Client: The target is a GP-PDE domain-containing protein from Actinomycetes: MEIESFDWRTLPMVRQAEPSIPLVALWNEATWTPGSVWLAGINPAVVGDPIVGAKIVGADIVSPDYEVVDEAFVNRAHALGLKVIPATVNDAETMRAQIAAGADGIVTDYPTLLRRMLAELAMPLPPAYHRWSNPQ

The starting nanobody, numbered sequentially like the target, is: EVQLVESGGGLVQPGGSLRLSCTTSTSISRFSYTGWYRQAPGKQRELVASIFSDGVTLYADSMKGRFTISRDNARNTVFLEMNNLTTEDTAVYYCNAIELRSPYSAKDYWGQGTQVTVSS

Consultant: All structures and binding effects here are computed, not measured.

Client: Tell me plainly whether this helps or harms binding: F to Y at position 52, D to E at 54, A to P at 106 and D to S at 108.

Consultant: It harms predicted binding greatly, leaving no reliable pose. Originally, binder F52 rests against target V52, K55, I56 and L80, and binder D54 forms a salt bridge with K55. Binder A106 makes a backbone hydrogen bond with target A40, which proline, lacking an amide hydrogen, might disrupt.

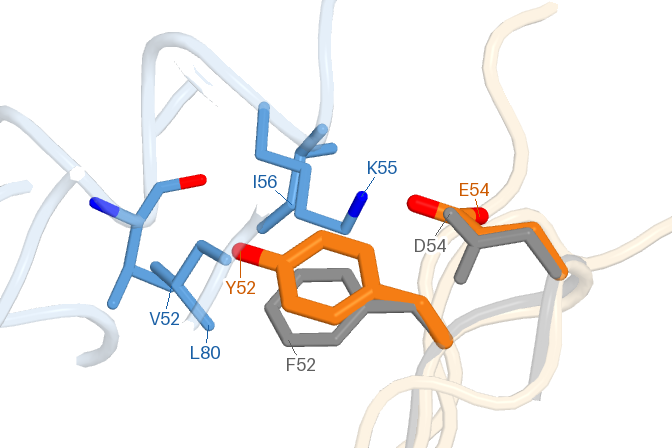
F to Y at 52 and D to E at 54, overlaid on the earlier pose near target V52, K55, I56 and L80, with old side chains gray, new ones orange and target residues blue. Only one of the repeated predictions is pictured each time, with dashes for its possible hydrogen bonds; only those that persist from model to model count as bonds in the text.

Client: How does the starting design compare with one carrying F to L at 52, L to V at 100, S to V at 105 and A to V at 106?

Consultant: The variant falls far short in predicted affinity, again without a dependable pose. Binder L100 normally touches target V57, and A106 nestles against target G41 and I42. Valine may be too short for the former and too bulky for the latter, but neither substitution is isolated.

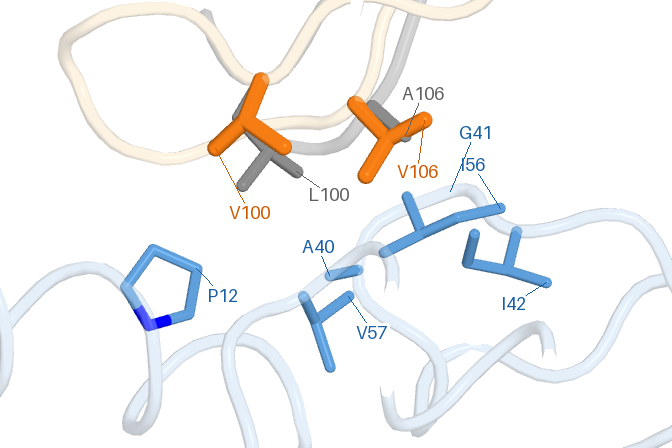
A to V at 106 and L to V at 100, near target A40, G41, I42 and V57.

Client: How does P to N at position 103 look?

Consultant: Promising: predicted binding improves, and this becomes the working design. Neither residue touches the target consistently, so contacts don't explain it. Removing proline may let the CDR3 loop settle differently.

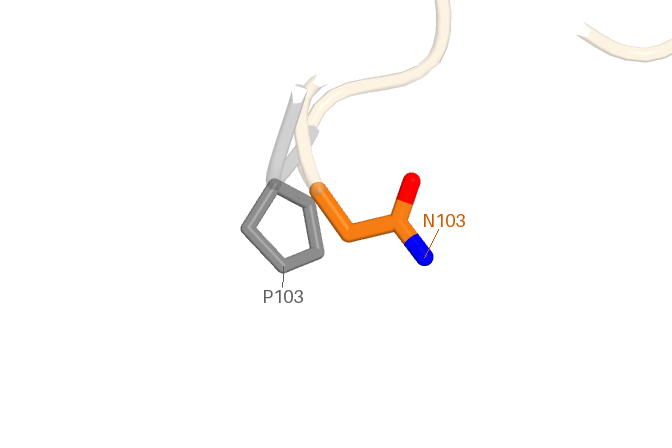
P to N at 103, with no target residue close enough to show.

Client: Rate F to L at 52, N to Y at 103, Y to R at 104 and A to I at 106.

Consultant: Very harmful, by prediction, and no credible pose emerges. Binder Y104 lies against target P12, M13 and Q16, hydrogen-bonding to the last. Arginine may suit that largely nonpolar patch poorly, and isoleucine may crowd position 106.

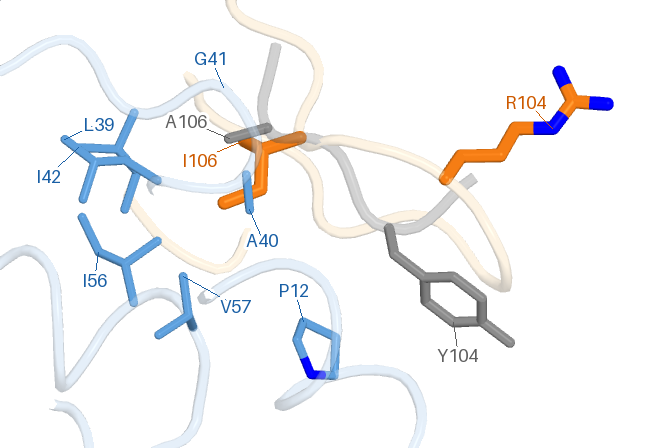
A to I at 106 and Y to R at 104, near target P12, A40, G41 and I42.

Client: Does it hurt to substitute V to I at 56, Y to F at 104, S to L at 105 and D to E at 108?

Consultant: No, it helps predicted binding, and all four join the working design. Binder I56 keeps valine's contacts with target K55 and L80. F104 gives up the hydrogen bond to target Q16 but reaches R9. L105 lies against target R9 and A40, where serine only grazed A40, and the longer E108 hydrogen-bonds to target N43. Broader coverage may explain the shared gain.

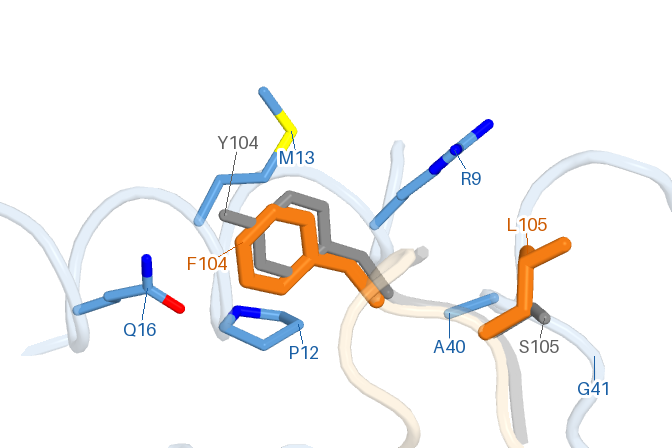
Y to F at 104 and S to L at 105, near target R9, P12, M13, Q16 and A40.

Client: Do these help or harm: I to P at 56, L to F at 100, F to L at 104 and A to G at 106?

Consultant: They harm modelled binding severely. Binder F100 adds contact with target A40, but L104 loses the ring's hold on target R9, P12, M13 and Q16. P56 loses target K55, and G106 keeps the backbone bond but loses target I42. Those losses plausibly outweigh the gains.

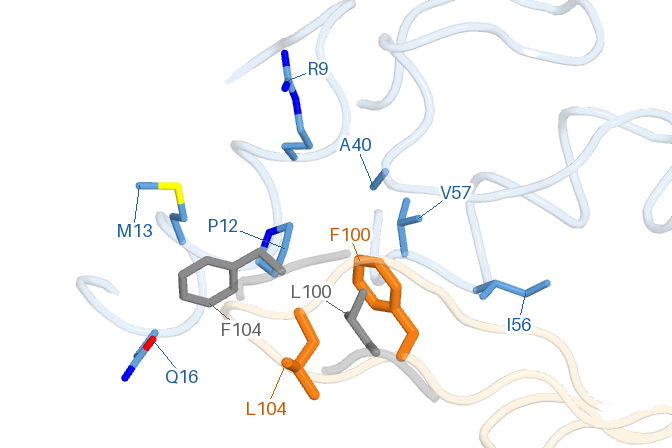
L to F at 100 and F to L at 104, near target R9, P12, M13, Q16 and A40.

Client: How does the working design compare with one carrying S to Q at 32, T to M at 34, L to I at 100 and R to N at 101?

Consultant: The variant outperforms it in predicted affinity and replaces it. Contacts don't show why. Binder I100 touches target P12 and V57 as leucine does, position 32 still only brushes target I56, and positions 34 and 101 make no lasting contact.

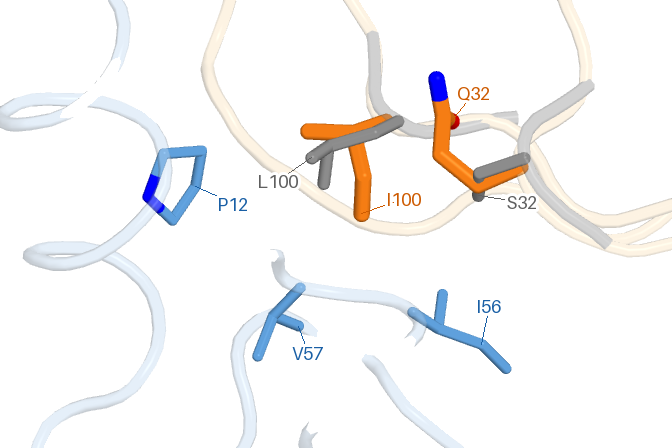
L to I at 100 and S to Q at 32, near target P12, I56 and V57.

Client: How does N to T at position 96 look?

Consultant: Unremarkable, with predicted binding about level, so N96 stays. Threonine loses a marginal contact with target V46, while binder E108 settles against that residue.

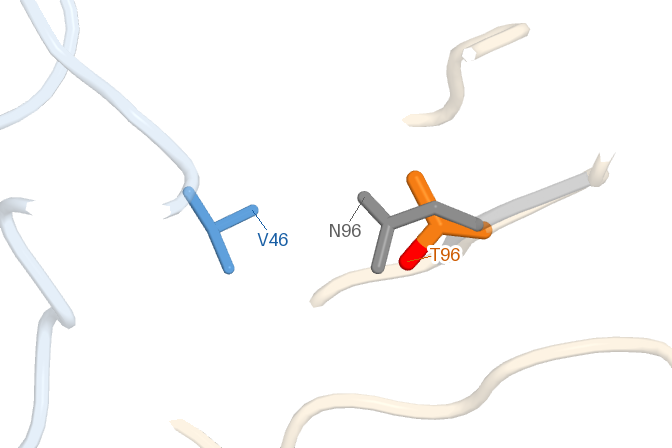
N to T at 96, beside target V46.

Client: Rate F to Y at position 104.

Consultant: Neutral, most likely, by prediction, and F104 stays. Both rings cover target P12, M13 and Q16, suggesting that the ring matters more than the hydroxyl.

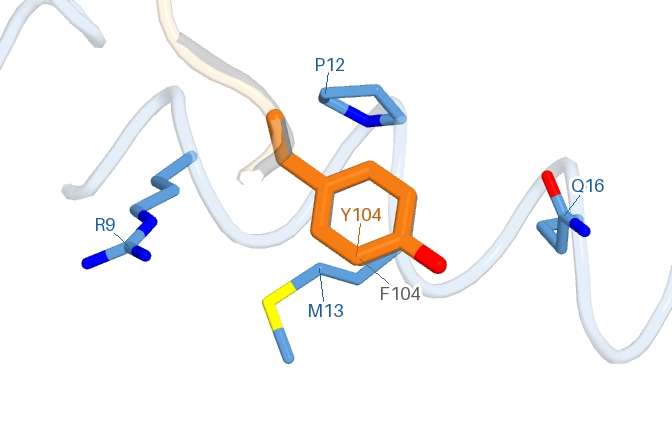
F to Y at 104, near target R9, P12, M13 and Q16.

Client: Does it hurt to substitute F to W at 52, N to M at 96, L to Q at 105 and A to N at 106?

Consultant: Yes, it hurts predicted binding. Binder W52 adds contact with target I56, and Q105 and N106 add hydrogen bonds to the target backbone at G41 and A40. However, position 106 stops nestling against G41, and binder I100 loses target V57. The new bonds may not repay the cost of shedding water and disturbing the fit.

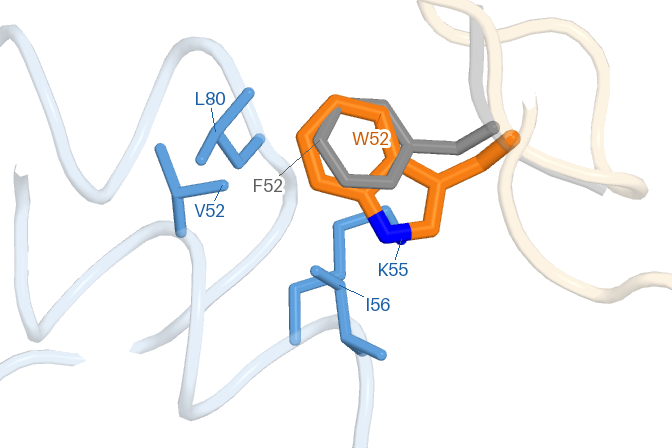
F to W at 52, near target V52, K55, I56 and L80.

Client: Tell me plainly whether F to Q at position 52 helps or harms.

Consultant: Neither, really, in the predictions, so F52 stays. Glutamine loses target V52 but keeps K55 and L80, and binder L58 picks up contact with L80. A ring appears dispensable here, which cautions against blaming position 52 for the earlier losses.

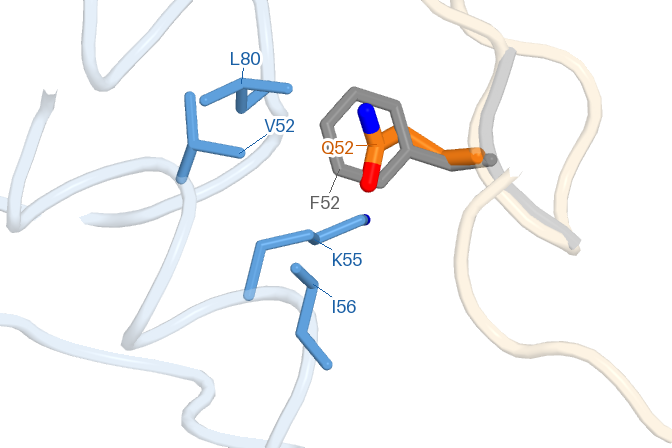
F to Q at 52, near target V52, K55, I56 and L80.

Client: How does L to W at position 105 compare with the working design?

Consultant: It matches closely in predicted affinity, and L105 stays. Tryptophan keeps target R9 and A40 and adds G41, so extra bulk seems to fit without paying off.

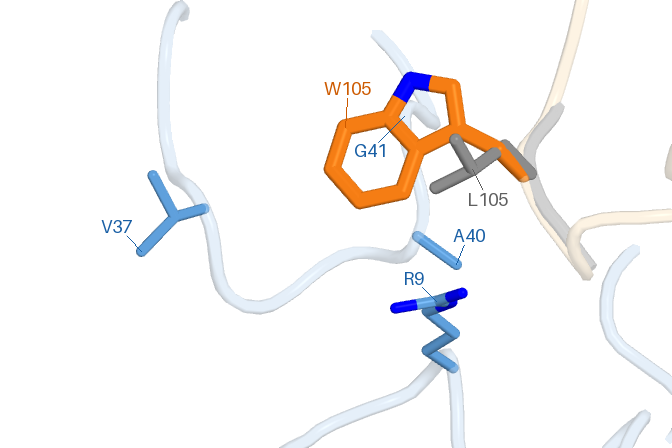
L to W at 105, near target R9, A40 and G41.

Client: How about I to T at 56, N to P at 103, F to Y at 104 and L to R at 105?

Consultant: Poor; predicted binding deteriorates. In the working design, binder N103 now makes a backbone hydrogen bond to target R9, which proline loses. Binder R105 leaves R9, perhaps through charge repulsion, and only skims target A40 and G41. Binder I100 also trades target V57 for I56. Tyrosine at 104 is neutral alone, making it a less likely cause.

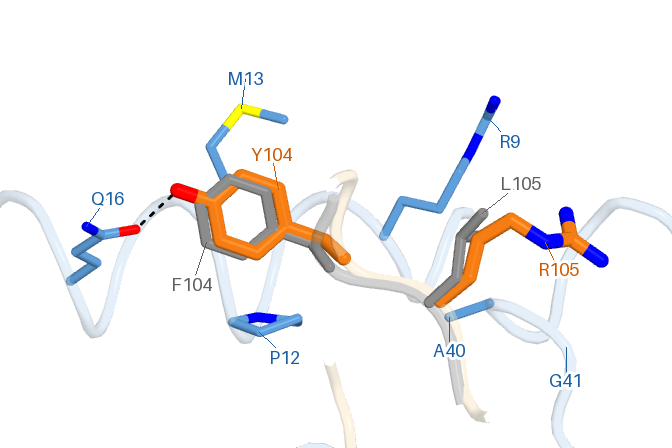
F to Y at 104 and L to R at 105, near target R9, Q16, A40 and G41.

Client: Rate Q to N at position 32.

Consultant: Neutral, most likely, by prediction, so Q32 stays. Asparagine turns a glancing contact with target I56 into a closer one with a hydrogen bond to its backbone, yet brings no evident benefit.

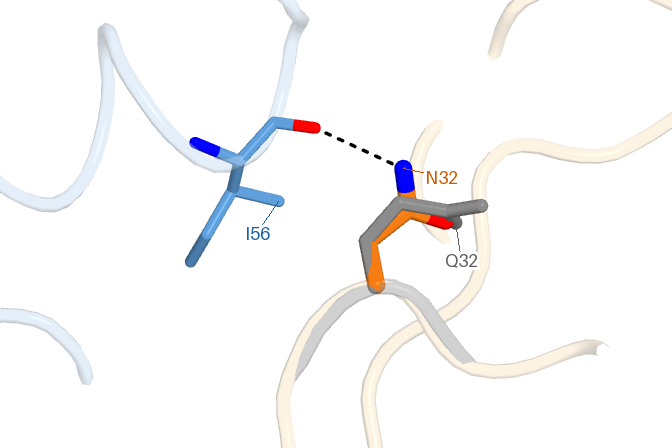
Q to N at 32, beside target I56.

Client: Does it hurt to substitute I to L at 100, N to G at 103, L to R at 105 and E to N at 108?

Consultant: Yes, predicted binding suffers. Binder L100 keeps target P12 and V57, but G103 loses the bond to target R9, and R105 only grazes R9, A40 and G41. N108 loses a faint contact with target N43. A looser hold around R9 is again a plausible cause.

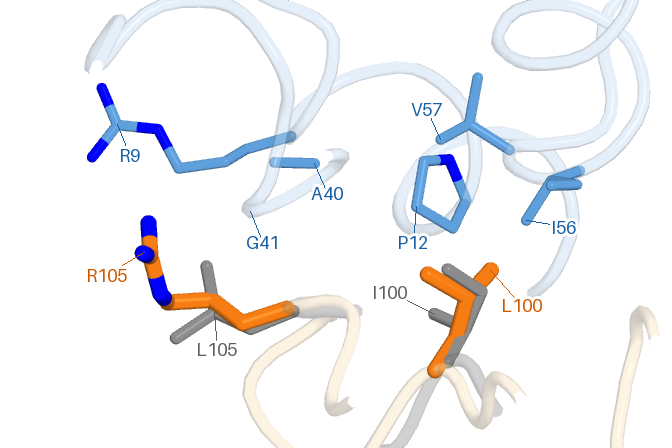
I to L at 100 and L to R at 105, near target R9, P12, A40 and V57.

Client: Which design comes out best?

Consultant: The one completed by the substitutions at 32, 34, 100 and 101. It is predicted to bind far better than the start, with a confidently modelled interface: EVQLVESGGGLVQPGGSLRLSCTTSTSISRFQYMGWYRQAPGKQRELVASIFSDGITLYADSMKGRFTISRDNARNTVFLEMNNLTTEDTAVYYCNAIEINSNFLAKEYWGQGTQVTVSS

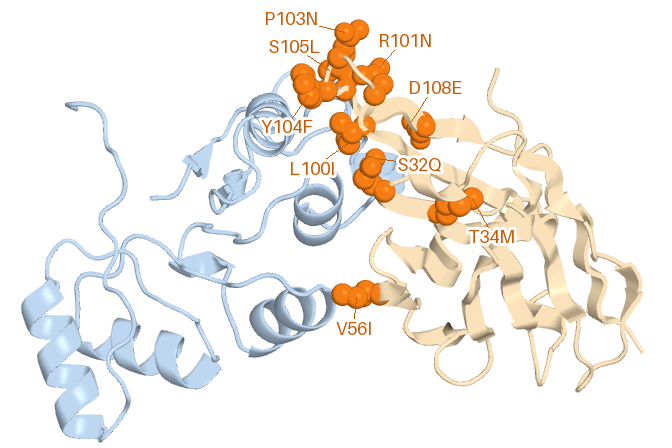
The final complex, with the target pale blue, the binder pale orange and side chains that differ from the start as orange spheres.

Client: What does this target want from a binder?

Consultant: The predictions favor broad nonpolar contact with a few polar anchors. In CDR3, that means isoleucine at 100 against target P12 and V57, asparagine at 103 near target R9, an aromatic ring at 104 over target P12, M13 and Q16, and leucine or tryptophan at 105 against target R9 and A40. Alanine at 106 fits beside target G41 and I42 while bonding to the A40 backbone.

Elsewhere, binder Y33, F52, I56 and I98 cover the target patch of V52, K55, I56 and L80, though position 52 tolerates glutamine. Binder D54 pairs with target K55, and framework Y37 and W110 hold target V46.

The predictions disfavor proline at 103. They also argue against arginine at 105, a nonaromatic residue at 104 and replacing A106, although those substitutions appear only alongside others. Extra hydrogen bonds or bulk do not reliably improve predicted binding.